Interviewer: The target is an asparagine synthetase domain-containing protein from Actinomycetes: MPIRHWLRDEMYGWARDIVRDSQADHLVDLAAVSRMIDAHREGPIDHSRRIWTLLVFLIWHGIFVEDRIRPEIPEPAYPVML

The starting binder is an antibody Fv, numbered sequentially along each chain: VH: QVQLVQSGAEVKKPGSSVKVSCKASGGIIRKLIISWVRQAPGQGLEWMGWIFVVLGKPNYAQKFQGRVIITADESSNTAYMELNSLKSEDTAVYYCAKIDFKYDPDDPTDIAPAPDIWGQGTMVTVSS VL: DIVLTQTPLSLPVSLGDQASISCRSSQSLVDSDGYTSLHWYLQKPGQSPKLLIYKVSNRASGVPDRFSGSGSGTDFTLKISRVEAEDLGVYFCSQDYDFDLDTFGAGTKLELK

Predicted starting complex, target first:
Amino acid sequence: MPIRHWLRDEMYGWARDIVRDSQADHLVDLAAVSRMIDAHREGPIDHSRRIWTLLVFLIWHGIFVEDRIRPEIPEPAYPVML
Amino acid sequence: QVQLVQSGAEVKKPGSSVKVSCKASGGIIRKLIISWVRQAPGQGLEWMGWIFVVLGKPNYAQKFQGRVIITADESSNTAYMELNSLKSEDTAVYYCAKIDFKYDPDDPTDIAPAPDIWGQGTMVTVSS
Amino acid sequence: DIVLTQTPLSLPVSLGDQASISCRSSQSLVDSDGYTSLHWYLQKPGQSPKLLIYKVSNRASGVPDRFSGSGSGTDFTLKISRVEAEDLGVYFCSQDYDFDLDTFGAGTKLELK
């Protein structure tokens, strides 16, 4: 369960930044997503499945609808979850 | 509208590999999330993996980890699935499908991925 | 792993009948946030699967309102209020409880008596 652990540690800040920078607030309650990320980190309940789905959507939206995320940069800036 | 056209049927020997192609038309493959699913004769559907094409790193079902390679070539607008070390149990129709994000219209956080546009399927027969 | 068990495996009907298909999960499909991602597909003979119902009860675009989905937890039902000839085929339930672990039921064949 590496994504469960990563969202509590290595990827927590990155996940919060994806939500903070998103312009998808008309489709997704971004404040609720931020609370879910924090609840996952700080509490016993595993929210990683829902967080992962929302992050993939927000990244997609950021690339193709918002034109804000630059995927052509050759660094692995966006993790692909296993 | 996006359409997915797959490569033709293949007959393979046990121990060999197969690479199935999935060409997109009516859309740019780099904008797509492509899922691969197979169906053995008379059986249900079995998910194999997916790729967010622009990000280039695939995700595999645990059952196929180590045997499946999912890739995409943006210049040919084509996704690929390669399955190695073939066995007779791998005889199936292999589908590519475009994943779309499905919203609950009454709940703005309730988003789920689902395959919605499917290729025509590619029959792969593994026999000695 | 989550196992989806469909019943019946074969459902003979007459046109105009009501049909009911069950999908039972080996564990609850309600995630820790209270959401359920259980979908239904129809595969007509010689065709690829087509999304019918998503997230338990939402009809996909172009799906007639004679199709309805319901259920919660481990037990889910697809109903067809009035079977038509174009509804014949194999129905699959699927779930995405963990994004990396999509699974499908074995299918229910809706066929004429």

What is the site like?

Designer: It is largely helical, with a hydrophobic stretch at Val56, Phe57, Trp60 and Phe64 beside the basic Arg49 and Arg50. Binder residues are marked heavy or light; the others are the target's. Every structure and outcome here is computed, with no experiment to confirm it.

Interviewer: Rate tyrosine in place of heavy Pro108, which rests against Val28.

Designer: Harmful, most likely. The prediction finds no reliable pose, so the start remains the working design. Proline's rigidity may help shape CDR-H3.

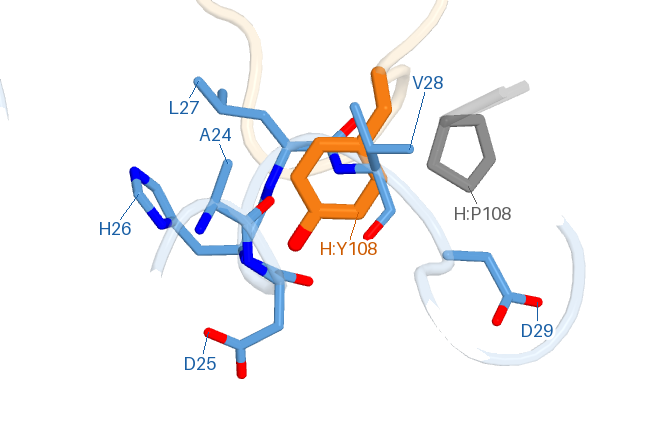
Tyrosine (orange) in place of heavy Pro108 (gray), overlaid on the earlier pose, with target Leu27, Val28 and Asp29 (blue). Here and below, any dashes link polar atoms that lie close in one sampled model; the discussion ignores those that don't recur across predictions.

Interviewer: Heavy Lys31 touches Phe64, and its backbone hydrogen-bonds to Trp60. Histidine in its place: gain, loss, or wash?

Designer: A predicted loss, with the placement uncertain. A short ring may not reproduce lysine's flexible reach along Phe64.

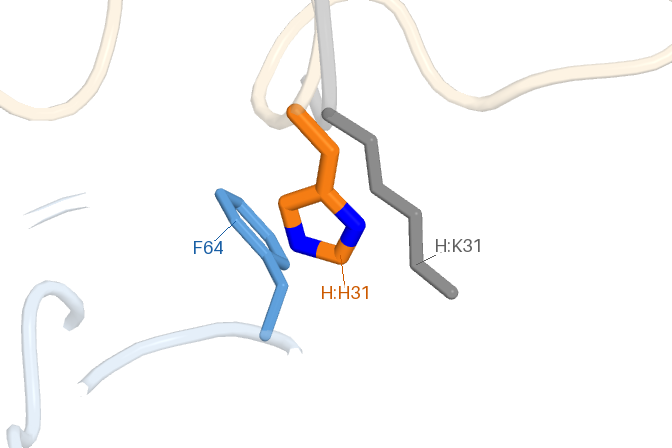
Histidine in place of heavy Lys31, overlaid on the earlier pose beside Phe64.

Interviewer: Does leucine in place of heavy Phe52, which meets Val56 and Trp60, improve binding?

Designer: No, predicted binding is worse, and no dependable pose emerges. Trp60 may prefer a broad aromatic partner.

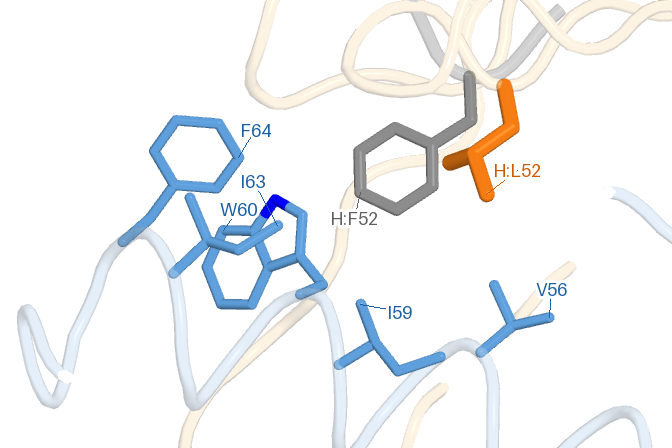
Leucine in place of heavy Phe52, overlaid on the earlier pose near Val56 and Trp60.

Interviewer: Heavy Leu55 leans on Tyr78. Does tryptophan in its place reduce affinity?

Designer: Yes, modelled affinity seems to decrease. The pose is unresolved; perhaps the double ring is too bulky.

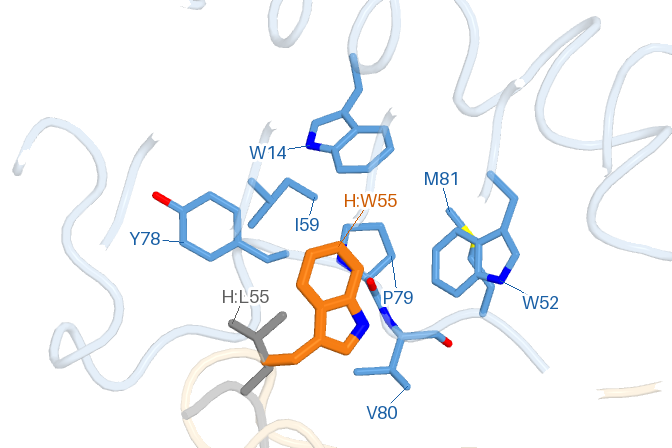
Tryptophan in place of heavy Leu55, overlaid on the earlier pose near Ile59 and Tyr78.

Interviewer: Up, down, or flat for isoleucine in place of heavy Phe101, which sits against Val56 and Phe57?

Designer: Down in the prediction, without a trustworthy pose. A branched side chain probably covers this patch less well than a ring.

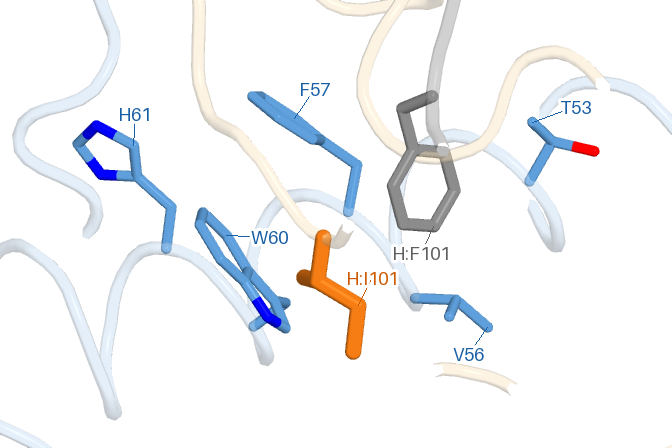
Isoleucine in place of heavy Phe101, overlaid on the earlier pose near Val56 and Phe57.

Interviewer: How do you rate leucine in place of that same heavy Phe101?

Designer: Most likely harmful, and the modelled placement is again unclear. Moving the branch point does not help, suggesting that hydrophobicity alone is insufficient.

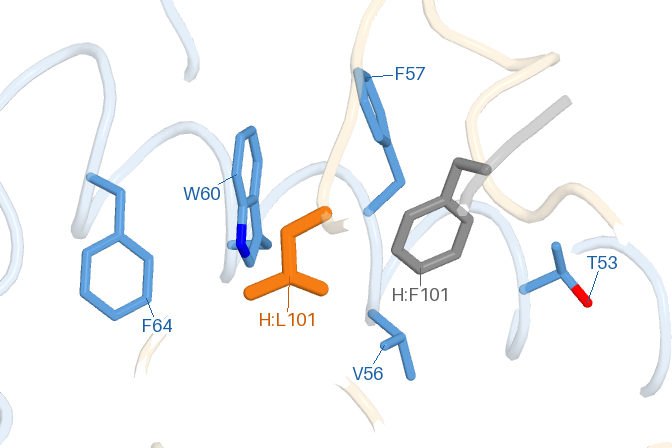
Leucine in place of heavy Phe101, overlaid on the earlier pose near Val56, Phe57 and Trp60.

Interviewer: And proline in place of heavy Phe101: gain, loss, or wash?

Designer: A computed loss, with no settled pose. Proline removes the aromatic surface and may also bend the loop.

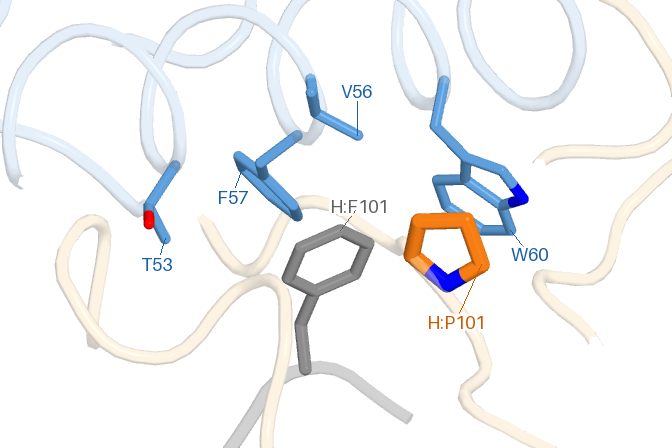
Proline in place of heavy Phe101, overlaid on the earlier pose near Val56 and Phe57.

Interviewer: Take methionine in place of heavy Tyr103, tryptophan in place of heavy Thr109 and phenylalanine in place of light Asp100. The tyrosine contacts Leu27 and Phe57, the threonine skims the surface around Val33, and the aspartate grazes Met81. Does this design bind better?

Designer: No, it is expected to bind worse. There is no credible pose to interpret, and no single swap can be blamed.

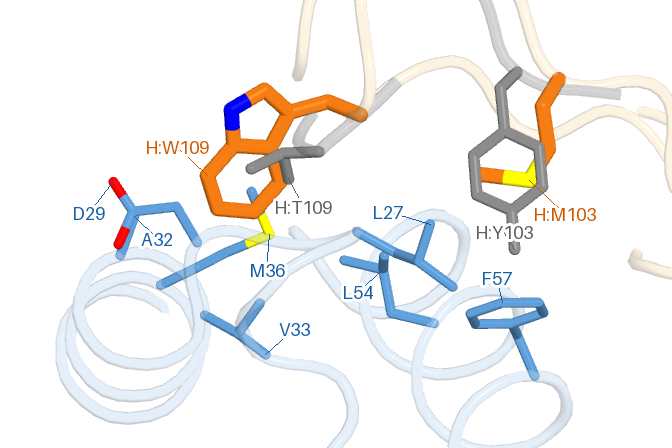
Tryptophan in place of heavy Thr109 and methionine in place of heavy Tyr103, with Leu27, Val33 and Phe57.

Interviewer: Consider leucine in place of heavy Ile33, methionine in place of heavy Phe101 and proline in place of light Asp33. The isoleucine brushes Val56, part of the phenylalanine's patch. The aspartate contacts Met36 and Arg50 and hydrogen-bonds to His47. Does affinity fall?

Designer: Yes, predicted affinity seems to fall, and the pose is doubtful. Losing the ring could suffice, given the earlier swaps, but the others may contribute.

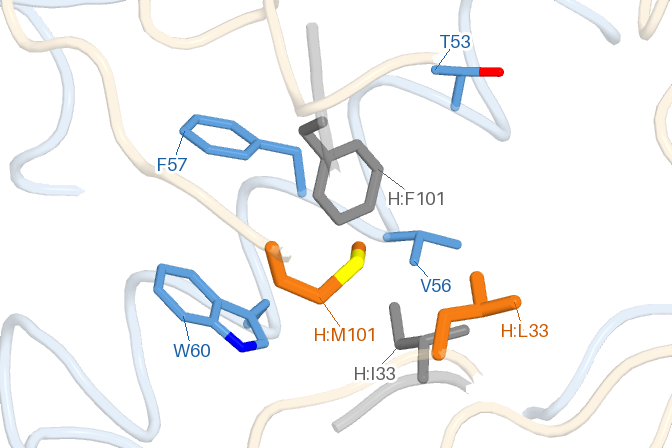
Methionine in place of heavy Phe101 and leucine in place of heavy Ile33, overlaid on the earlier pose near Val56 and Phe57.

Interviewer: Up, down, or flat for just alanine in place of light Asp33, that partner of His47?

Designer: Up, by prediction, and this becomes the working design. Alanine gives up the hydrogen bond and only grazes Met36 and Arg50. Perhaps partly burying a carboxylate beside Met36 costs more than the bond repays.

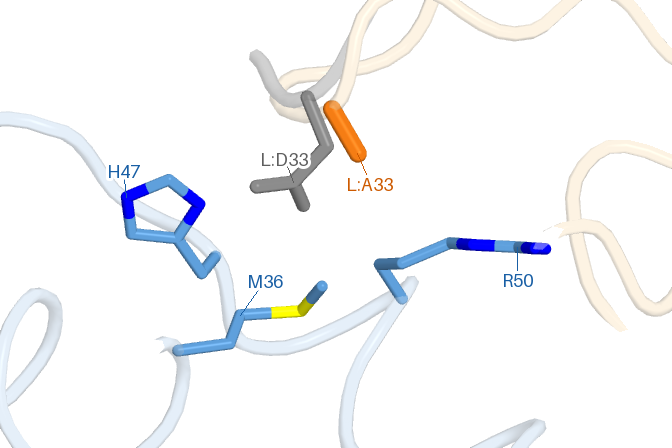
Alanine in place of light Asp33, with Met36, His47 and Arg50.

Interviewer: Rate leucine in place of heavy Pro113, which now just brushes Thr53.

Designer: Most likely beneficial in the model, so it joins the working design. Leucine lightly touches Thr53 and Val56. Elsewhere, heavy Arg30 gains a salt bridge to Glu72, heavy Phe52 reaches Ile59, and heavy Thr109 trades a hydrogen bond to Arg50 for one to Asp29, while heavy Tyr103 leaves Leu27. The benefit may come from the loops resettling.

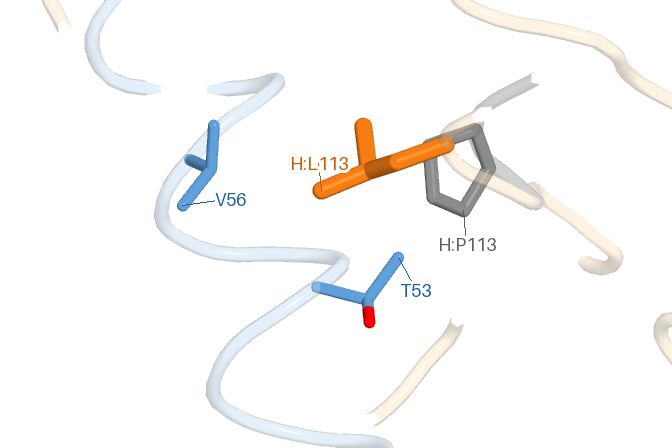
Leucine in place of heavy Pro113, with Thr53 and Val56.

Interviewer: Now arginine in place of light Asp31, tyrosine in place of light Asp98 and glycine in place of light Phe99. The aspartates form salt bridges with Arg50 and Arg49 respectively, and the ring lies against Trp52. Gain, loss, or wash?

Designer: A predicted wash, so the working design stands. The arginine finds no stable partner, and the tyrosine and glycine make only glancing contact. Heavy Pro108 and heavy Thr109 lose some contacts but form new hydrogen bonds with Asp29 and Arg50, which may compensate.

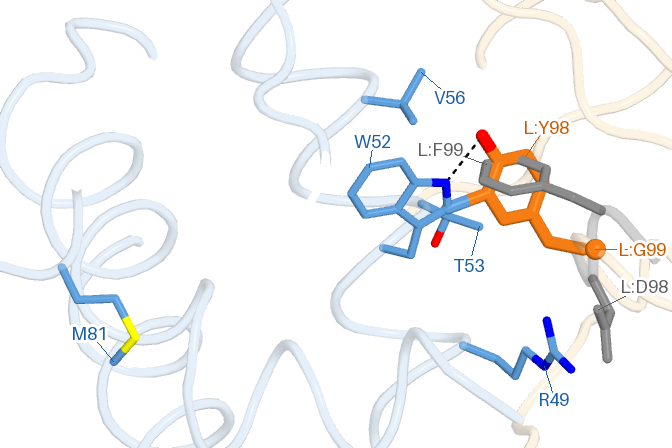
Tyrosine in place of light Asp98 and glycine in place of light Phe99, with Arg49, Trp52 and Thr53.

Interviewer: Heavy Leu55 now touches Pro71 and Tyr78. Does phenylalanine in its place improve binding?

Designer: No, computed binding is worse. The ring meets Ile59, Ile63 and Pro71 but misses Tyr78, and heavy Phe52 loses Val56 and Ile59. It may be displacing its neighbor.

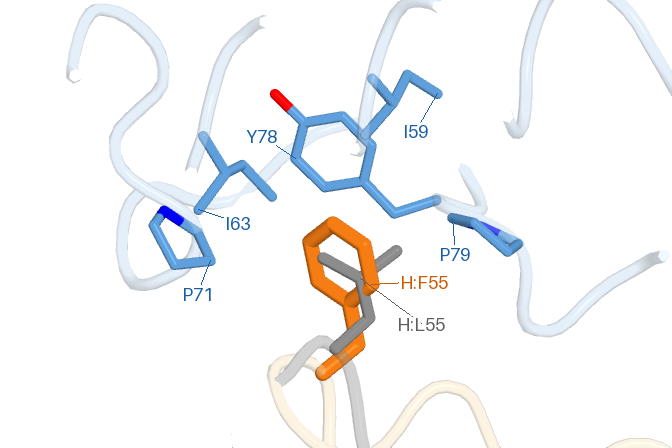
Phenylalanine in place of heavy Leu55, with Ile59, Ile63, Pro71 and Tyr78.

Interviewer: Take asparagine in place of heavy Phe101, valine in place of heavy Pro108 and methionine in place of heavy Ile111. The ring covers Val56, Phe57 and Trp60, and the proline meets Leu27. The isoleucine contacts Thr53 and Phe57, with a backbone hydrogen bond to Arg50. Does affinity drop?

Designer: Yes, modelled affinity seems to drop sharply. Asparagine and valine hardly reach the target, while methionine keeps the packing without the hydrogen bond. Heavy Lys31 also loses its bond to Trp60. A polar amide on the hydrophobic patch is a plausible cause, though it is not isolated.

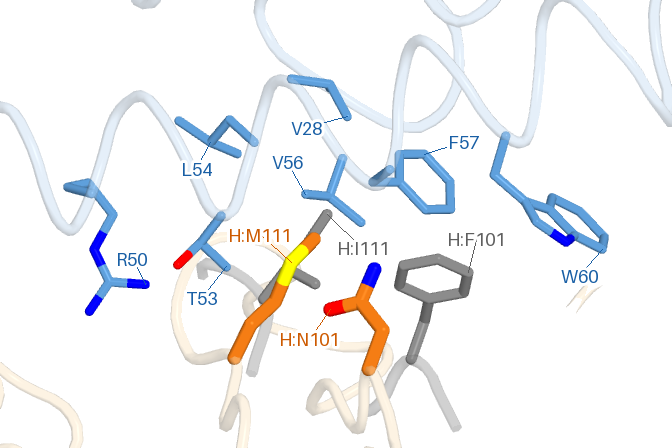
Methionine in place of heavy Ile111 and asparagine in place of heavy Phe101, with Thr53, Val56 and Phe57.

Interviewer: Up, down, or flat for arginine in place of light Ala33, which grazes Met36 and Arg50?

Designer: Far down, in the prediction. Arginine holds no lasting contact, the binder shifts, and heavy-chain contacts with Leu27, Asp29 and Pro71 disappear. A long positive side chain probably sits poorly beside Arg50.

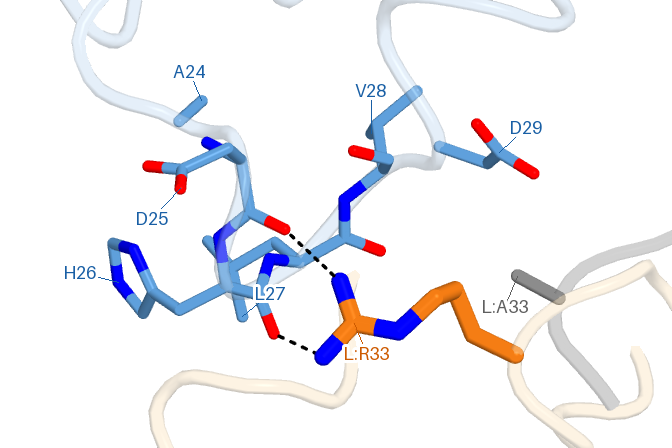
Arginine in place of light Ala33, with the old binder overlaid on the new pose and target Ala24 through Asp29 drawn.

Interviewer: Rate phenylalanine in place of heavy Leu55, tyrosine in place of heavy Lys102 and histidine in place of heavy Tyr103. The leucine touches Pro71 and Tyr78; the other two now have no consistent partner.

Designer: Strongly beneficial, by prediction, and all three are kept. Phenylalanine spans Ile59, Ile63, Pro71, Tyr78 and Leu82, histidine settles against Phe57, and the new tyrosine has no steady contact. Heavy Asp107 gains a salt bridge to Arg50, and hydrogen bonds form to the backbones of Leu82 and Asp29, although the Glu72 bridge goes and heavy Phe52 again loses Val56 and Ile59. Since phenylalanine alone fares worse, one or both CDR-H3 swaps appear to matter, perhaps by reseating the loops.

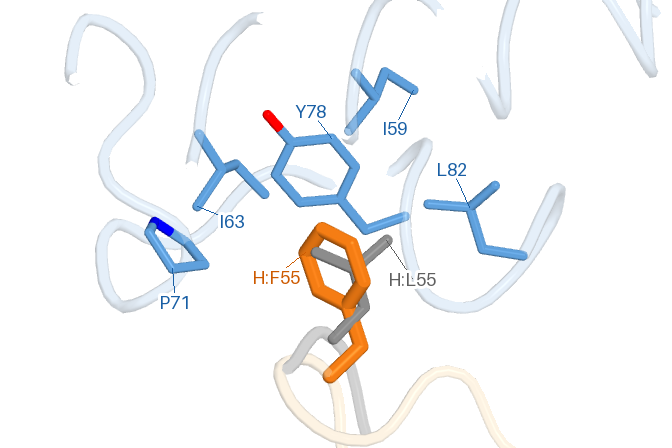
Phenylalanine in place of heavy Leu55, with Ile59, Ile63, Pro71, Tyr78 and Leu82.

Interviewer: Which design is best overall?

Designer: That one, with a confidently modelled interface and predicted binding far better than the start. It carries light Ala33 and heavy Phe55, Tyr102, His103 and Leu113: VH: QVQLVQSGAEVKKPGSSVKVSCKASGGIIRKLIISWVRQAPGQGLEWMGWIFVVFGKPNYAQKFQGRVIITADESSNTAYMELNSLKSEDTAVYYCAKIDFYHDPDDPTDIALAPDIWGQGTMVTVSS VL: DIVLTQTPLSLPVSLGDQASISCRSSQSLVDSAGYTSLHWYLQKPGQSPKLLIYKVSNRASGVPDRFSGSGSGTDFTLKISRVEAEDLGVYFCSQDYDFDLDTFGAGTKLELK

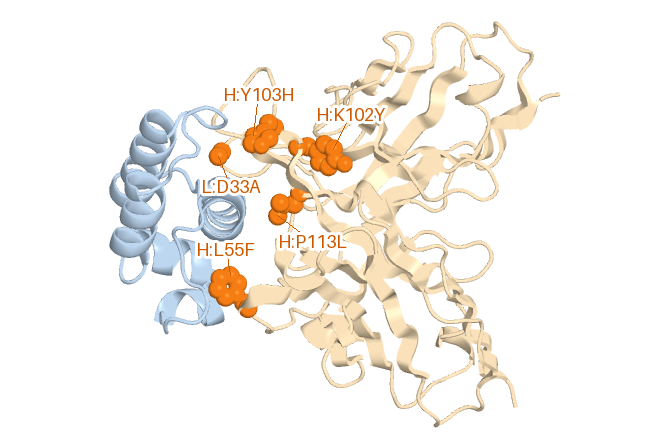
The whole final complex, with the target pale blue, the binder pale orange and side chains that differ from the start as orange spheres.

Interviewer: What does this target want from a binder?

Designer: The predictions favor aromatic rings at heavy 52 and 101, against Trp60 and its hydrophobic neighbors, with heavy Lys31 along Phe64. They favor proline at heavy 108 but leucine at heavy 113, beside Trp52 and Thr53. In the best design, heavy Asp107 and Asp110 pair with the target's Arg50, and light Asp96 with its Arg49, while light 33 does best small and uncharged.

They disfavor giving up either ring, putting arginine at light 33, or enlarging heavy 55 on its own. Phenylalanine there is favored only in company with the swaps at heavy 102 and 103.